# Mutating a nanobody against a Rhodoferax Hpt domain-containing protein

Target, an Hpt domain-containing protein from Rhodoferax: MASQLSQTGPVILDIDLALSQIGDVDAMNDMIVMLEEALARDVPQVTTMLQSGDFAGANRLLHALKGFVPIFCHESFCDKVVYVEGLSKVAANPDLVAAYAGLRPHLETLLAEVSAYLAANGISA

Starting nanobody, numbered sequentially: QVQLVESGGGVVQPGRSLRLSCAASGSIFTIINEGWYRQAPGKQRELVASIFGPKGRTNYADSVKGRFTISRDNSKNTMYLQMNSLKPEDTAVYYCYAFITDSPTPDLTGLKKYWGQGTQVTVSS

Here is the predicted structure of the unmutated complex.
């Protein structure tokens, strides 16, 4: 079964996957609003925490991301998040800052796709 | 970790009733969405019924509306599916599922999906 009914649709966000897991369009849309809020708040906050040496805080936010992306996102993106979250389990991991800098643009793309979905469906926070 | 354990399946004649239970145990903070899927031999797994959010909004597959009732007892972390007027086409393995967070408030922090191992329901004369 095709997971993309439109070839101009989202690259990271997988609505068909999310609906198949959640089962209820209204429930899925409510969770997507929660997802938008979490991404908008947490994506820049991880950078701030890394800059200030709050590695435990960064790990906590990356752990949250790792939890929900498999529900809403294609598997290849989930693997990227898992990798970066794994690096953050070690305090002051020297590879973490660069790895997150590589992940962040993809998280920003996801946020844009989520916002576009909500706008296209007349859903607002 | 969280475990979901189904019970209440069995063999019954058409027109009879069964009540399935799904008990959740472990480190449970907040259940965002929960429900039942079923899978008949040779068929895709399909959503039967779900409950979303603290308001307890329910949703049902068209094939079971009016016959099945989903409910939960928050004091026991147990969800129920009352199945009345059973038909042979209801024969399937029934799986409970739940989306559960690491947060005492309903948000996406540490959100994970959990499945039970399934319970067989067979409706035959």
């Amino acid at each position: 079964m095709a997971s993309q009914l439109s070839q101009t649709g989202p690259v990271i966000l997988d609505i068909d996957l999310a609906l198949s897991q959640i089962g209820d369009v209204d429930a899925m849309n409510d969770m997507i609003v929660m997802l938008e809020e979490a991404l908008a708040r947490d994506v820049p906050q991880v950078t701030t925490m890394l800059q200030s040496g709050d590695f435990a805080g960064a790990n906590r936010l990356l752990h949250a991301l790792k939890g929900f992306v498999p529900i809403f996102c294609h598997e290849s993106f989930c693997d990227k998040v898992v990798y970066v979250e794994g690096l953050s389990k070690v305090a002051a991991n020297p590879d973490l800052v660069a790895a997150y800098a590589g992940l962040r643009p993809h998280l920003e793309t996801l946020l844009a796709e989520v916002s576009a979905y909500l706008a296209a469906n007349g859903i607002s926070a | 970790q969280v475990q979901l354990v189904e019970s209440g399946g069995g063999v019954v004649q058409p027109g009879r009733s069964l009540r399935l239970s799904c008990a959740a145990s472990g480190s449970i903070f907040t259940i965002i969405n929960e429900g039942w899927y079923r899978q008949a031999p040779g068929k895709q797994r399909e959503l039967v019924a779900s409950i979303f959010g603290p308001k307890g909004r329910t949703n049902y597959a068209d094939s079971v509306k009016g016959r099945f009732t989903i409910s939960r007892d928050n004091s026991k972390n147990t969800m129920y599916l009352q199945m009345n007027s059973l038909k042979p086409e209801d024969t399937a393995v029934y799986y409970c599922y739940a989306f559960i967070t690491d947060s005492p408030t309903p948000d996406l922090t540490g959100l994970k999906k959990y499945w039970g191992q399934g319970t067989q329901v067979t409706v035959s004369s």

All structures and outcomes here were computed from structure predictions, and none was measured in an assay.

## Position 108 in CDR3

L108Q presumably made the binder far inferior to the reference, which was the starting design. Binder Leu108 had rested against target Met34, Leu35 and Phe68, whereas the mutant could not be placed reliably on the target. A polar amide was probably a poor partner for this hydrophobic patch.

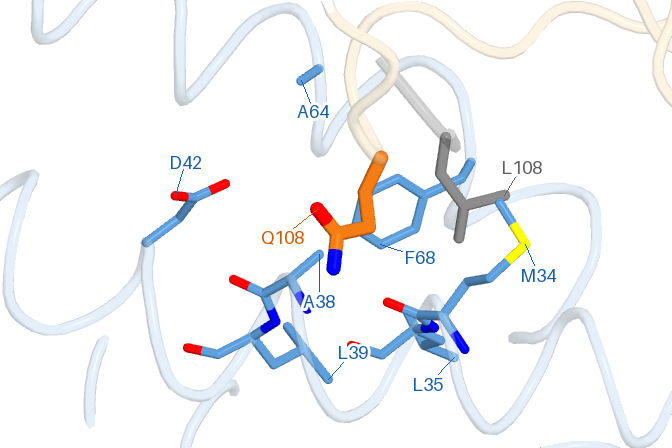
L108Q laid onto the earlier design's pose near target Met34, Leu35 and Phe68, with the old side chain gray, the new one orange and target residues blue. Dashes in these pictures mark polar contacts in a single prediction; the text counts only contacts that most of the models share.

L108P was modeled next, and it appeared to impair binding severely. Again no credible complex emerged. Proline is nonpolar, but it is shorter than leucine and constrains the backbone, so the patch seemed to require reach and shape as well as hydrophobicity.

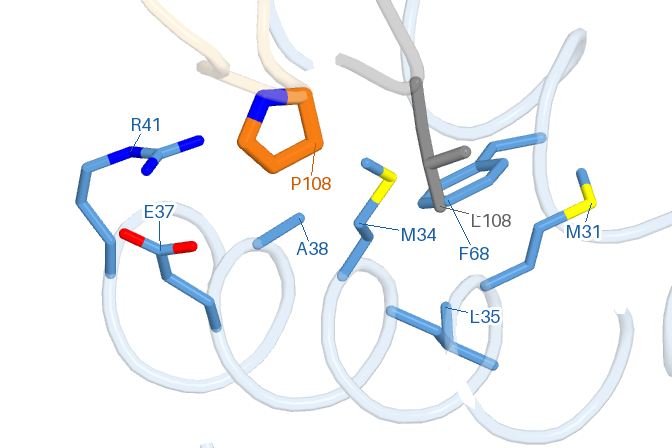
L108P, with target Met31, Met34, Leu35 and Phe68.

## CDR1 and CDR2 near target Asp24

The binder with S50D was predicted to outbind the reference by a wide margin. In CDR2, Ser50 had only grazed target Asp24, while the new aspartate packed against it. This brought two negative charges together, which is normally unfavorable, so the contacts did not explain the gain. The mutant became the reference.

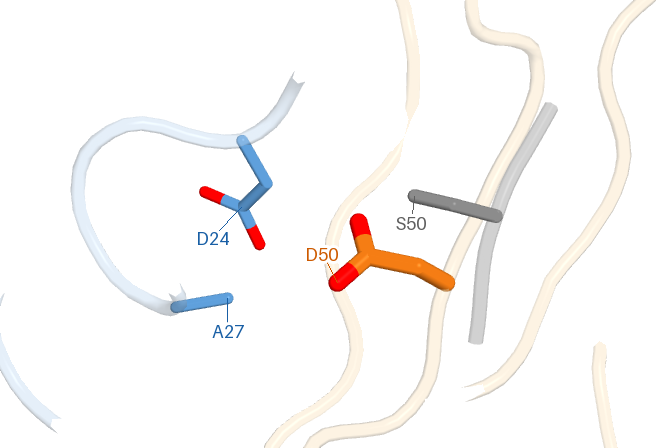
S50D, with target Asp24 and Ala27.

For N33Q, the model expected binding to hold. Asn33 in CDR1 had lightly brushed target Ile22, Ala27 and Met31. The longer glutamine hydrogen-bonded to the Ile22 backbone and leaned on Met31. These contacts may only have repaid the cost of confining a flexible polar side chain, and the mutation was not kept.

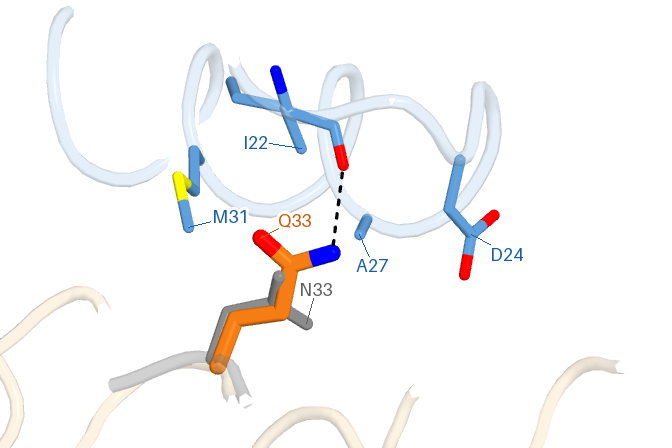
N33Q, with target Ile22, Ala27 and Met31.

The N59H mutant's predicted affinity sank far below that of the reference. Asn59 in CDR2 had sat against target Asp24, and with histidine there the complex had no trustworthy pose. The larger, rigid ring may not have fitted beside Asp24, which binder Asp50 also touched.

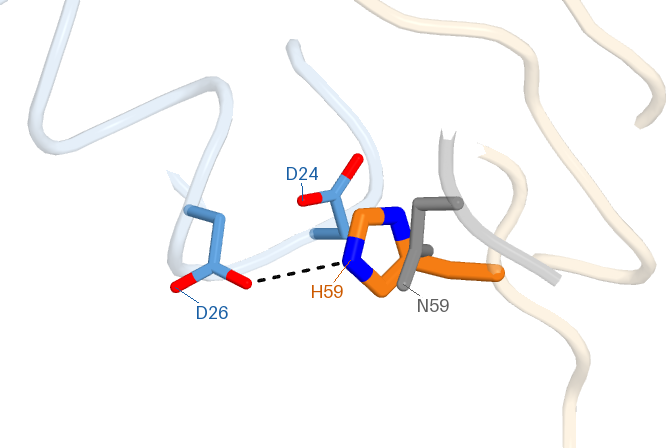
N59H, with target Asp24 and Asp26.

## Across the binding loops

F99Y, L108Y, T109I and L111F were made together in CDR3, and the computed outcome was a steep decline. In the reference, Phe99 had contacted target Gln21, Ile22, Met31 and Ile71, and Leu108 had covered its hydrophobic patch. Binder Thr109 had touched target Ala64, and Leu111 had touched Ile71. The mutant found no dependable position. The added bulk may have crowded the interface, though no single mutation could be blamed.

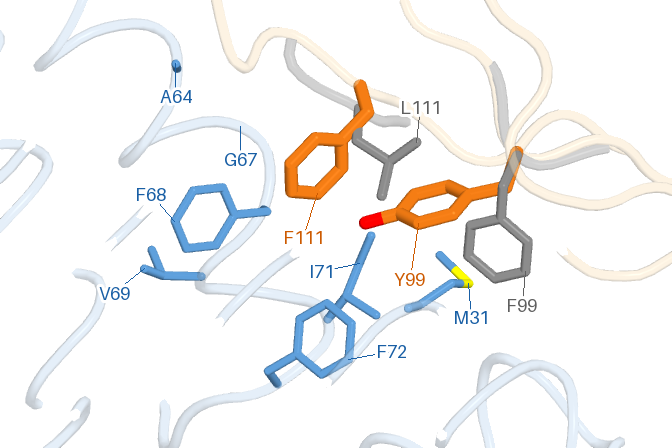
F99Y and L111F laid onto the earlier design's pose, with target Met31, Phe68, Ile71 and Phe72.

N33R, F52L, F99N and D107A presumably left the binder inferior to the reference. The nanobody adopted a different pose. Arg33, replacing a lightly engaged asparagine, formed a salt bridge with target Asp30 and hydrogen bonds to Ser124 and the Gly122 backbone, near the target's C-terminus. Binder Phe52 had lain on target Ala27, Asp30 and Met31, but Leu52 met Val33 and Gly122 instead.

Binder Asn99 traded the phenylalanine's packing for a hydrogen bond to target Asp30, while position 107 stayed peripheral. The new polar contacts apparently did not make up for the aromatic packing lost, although the four effects could not be separated.

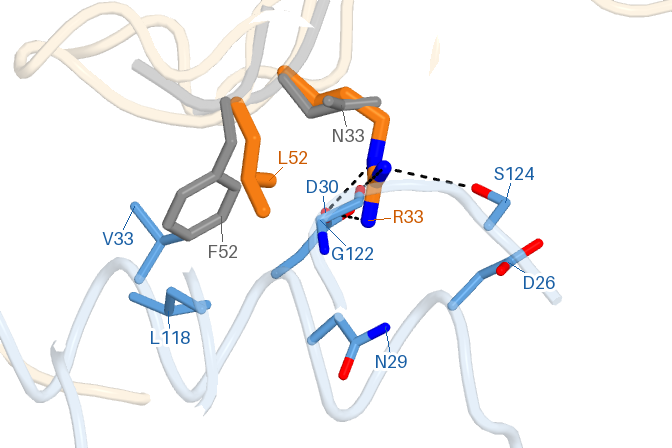
F52L and N33R, with the old binder laid onto the new pose near target Asp30, Val33, Gly122 and Ser124.

D50H, R57S, N59D and D102S were modeled as a set and appeared to weaken binding drastically. Binder Asp50 and Asn59 had both touched target Asp24. Arg57 had made a salt bridge with target Asp30 and a hydrogen bond to the Asp26 backbone, and Asp102 had hydrogen-bonded to target His63. The mutant's placement was too uncertain to read. Removing an arginine and introducing Asp59 beside this acidic surface was one plausible cause, and losing Asp50 was another.

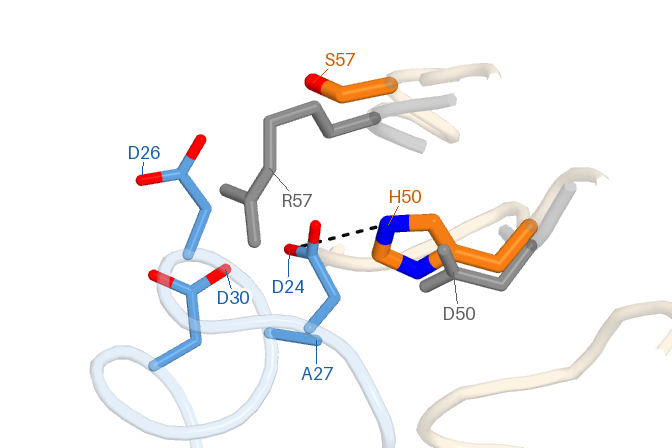
D50H and R57S, with target Asp24, Asp26, Ala27 and Asp30.

The binder with G110R was predicted to underperform the reference badly. Gly110 in CDR3 had just skimmed target Ala64 and Gly67, and the arginine mutant gave no convincing complex. There may have been no room for a long side chain against that helix, or the loop may have needed glycine's backbone freedom.

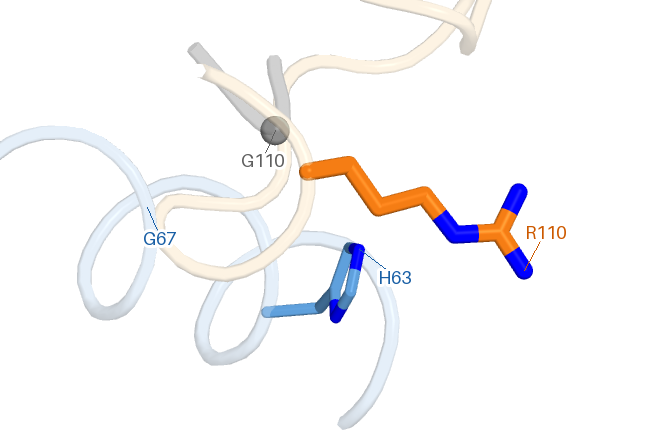
G110R laid onto the earlier design's pose, with target His63 and Gly67.

For F99H, L108E, L111A and K113I combined, the model expected binding to fall sharply. The nanobody moved to another part of the target. Its His99 and Ile113 met target Pro105, and His99 also hydrogen-bonded to target Glu108. The binder's own Glu108 paired with target Lys80 and His106, while Ala111 made no lasting contact.

The original packing by binder Phe99, Leu108 and Leu111 was gone, as was the hydrogen bond from Lys113 to the target's Gln21 backbone. Stripping so much hydrophobic surface from CDR3 probably undid the original pose.

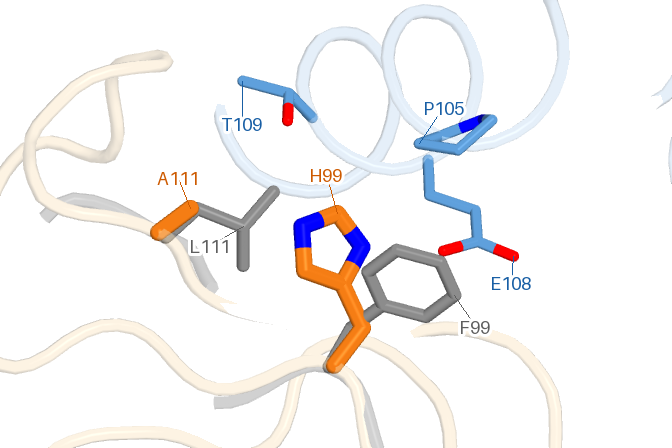
F99H and L111A, with the old binder laid onto the new pose near target Pro105, Glu108 and Thr109.

## CDR3 and CDR2 along the target helices

The L111I mutant's predicted affinity rose above that of the reference, which still carried only S50D. In that design, binder Leu111 had contacted target Ile71 alone, whereas isoleucine reached both Ile71 and Phe68. The two side chains are equally large and similarly hydrophobic, so branching nearer the backbone probably gave a better fit. This mutant became the reference.

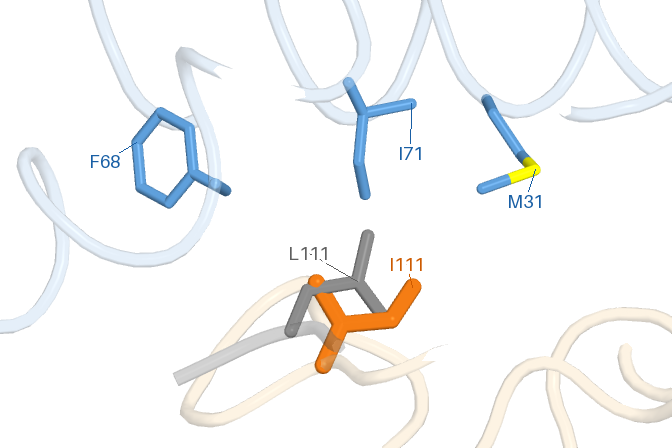
L111I, with target Met31, Phe68 and Ile71.

K55G was introduced in CDR2, and the computed outcome was essentially no change. Lys55 had formed a salt bridge with target Asp30, and glycine kept no stable contact. The bridge evidently added little, perhaps because it was exposed to water or because binder Arg57 also served this acidic area. Lysine was retained.

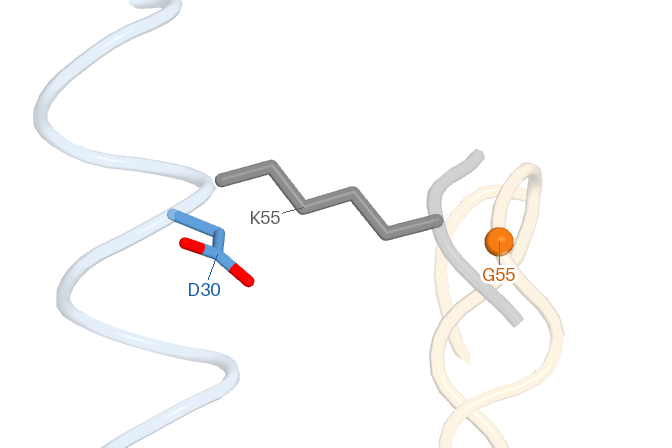
K55G, with target Asp30.

F52N, G53L, P106Y and T109R presumably made the binder superior to the reference. In CDR2, Asn52 stayed against target Ala27 and Asp30, giving up the phenylalanine's contact with Met31 but adding a hydrogen bond to Asp30. Position 53 had no persistent target contact as either glycine or leucine. In CDR3, Tyr106 packed against target Met34, which proline had only grazed, and Arg109 came lightly into contact with Ala64.

Elsewhere, binder Leu108 gained contact with target Phe72, while Arg57 lost its hydrogen bond to the Asp26 backbone. Better coverage of the hydrophobic patch and a polar partner for Asp30 were plausible reasons for the gain, but neither was tested alone. All four mutations entered the reference.

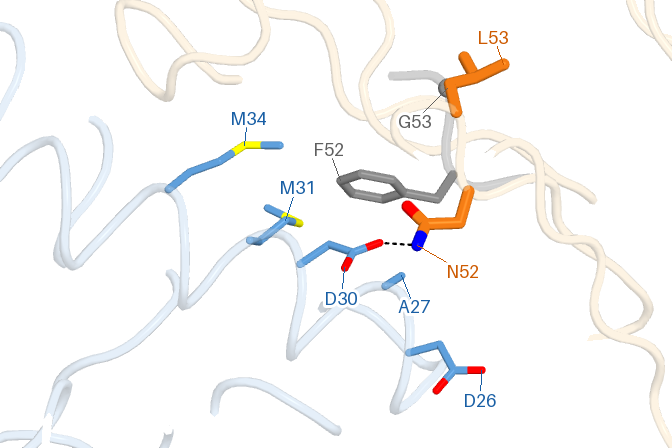
F52N and G53L, with target Ala27, Asp30, Met31 and Met34.

The reversion R109T was modeled and appeared to leave binding unaffected. The binder's faint contact with target Ala64 disappeared at no clear cost, suggesting that the preceding gain had not depended on the arginine. The reference kept Arg109.

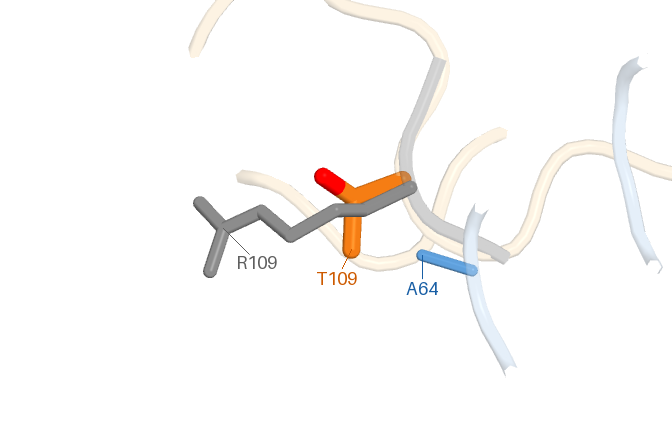
R109T, with target Ala64.

## The edge from target Ile22 to Asp30

The binder with N33F was predicted to underperform the reference. Asn33 had only brushed target Ile22 and Ala27, whereas phenylalanine pressed on both and on Asp24. Binder Phe99 also gained contact with target Gln21, but Ile32 lost its packing on Met31, and Arg109 ended up against the like-charged target Arg41. Since glutamine had been tolerated here earlier, the rigid ring may have nudged the binder out of its fit.

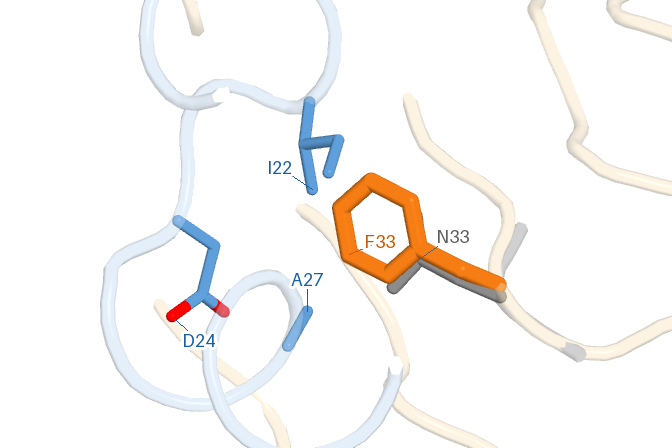
N33F, with target Ile22, Asp24 and Ala27.

For R57L, the model expected binding to fall. Binder Arg57 had formed salt bridges with target Asp26 and Asp30, and leucine preserved only the packing against Asp26. Binder Arg109 gained contacts with target Asp42 and Ala64, but also approached the positive Arg41. The decline most likely reflected the loss of a positive charge suited to the two aspartates.

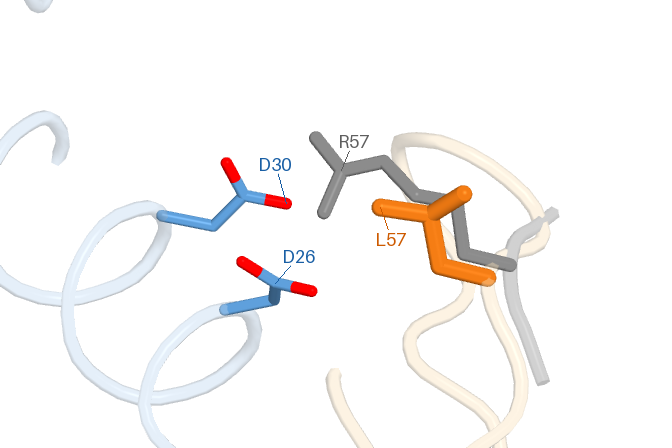
R57L, with target Asp26 and Asp30.

## The whole interface

The best design carried S50D, F52N, G53L, P106Y, T109R and L111I. Its interface was modeled with confidence, and it was predicted to bind far better than the starting nanobody.

Final sequence: QVQLVESGGGVVQPGRSLRLSCAASGSIFTIINEGWYRQAPGKQRELVADINLPKGRTNYADSVKGRFTISRDNSKNTMYLQMNSLKPEDTAVYYCYAFITDSPTYDLRGIKKYWGQGTQVTVSS

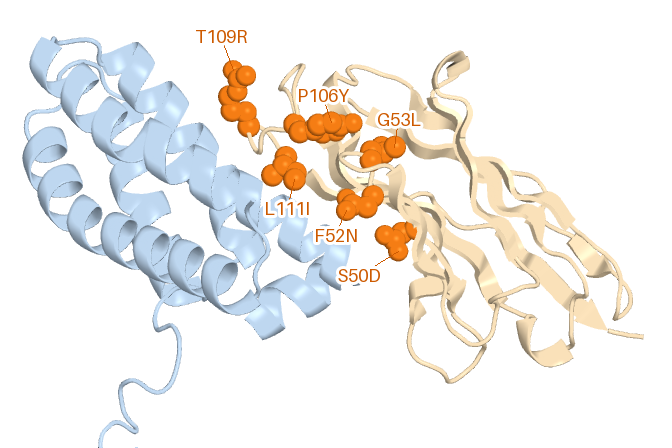
The final complex, with the target pale blue, the binder pale orange and the side chains that differ from the start as orange spheres.

The predictions favored well-fitted hydrophobic side chains in CDR3: Leu108 on target Met34, Leu35, Phe68 and Phe72, and Ile111 on Phe68 and Ile71. Binder Phe99, on target Ile22 and Met31, and Tyr106, on Met34, completed this surface, though neither was tested alone.

Along the target's acidic edge, the predictions favored polar CDR2 residues: a positive Arg57 for Asp26 and Asp30, a compact Asn59 at Asp24 and, unexpectedly, Asp50 beside that same aspartate. Binder Asn52 suited target Asp30 but was tested only in combination, while the side chains of Lys55 and Arg109 seemed dispensable.

The models disfavored glutamine or proline at binder position 108, arginine at 110, histidine at 59, phenylalanine at 33 and leucine at 57. They also argued against making the CDR3 hydrophobic residues collectively bulkier or more polar.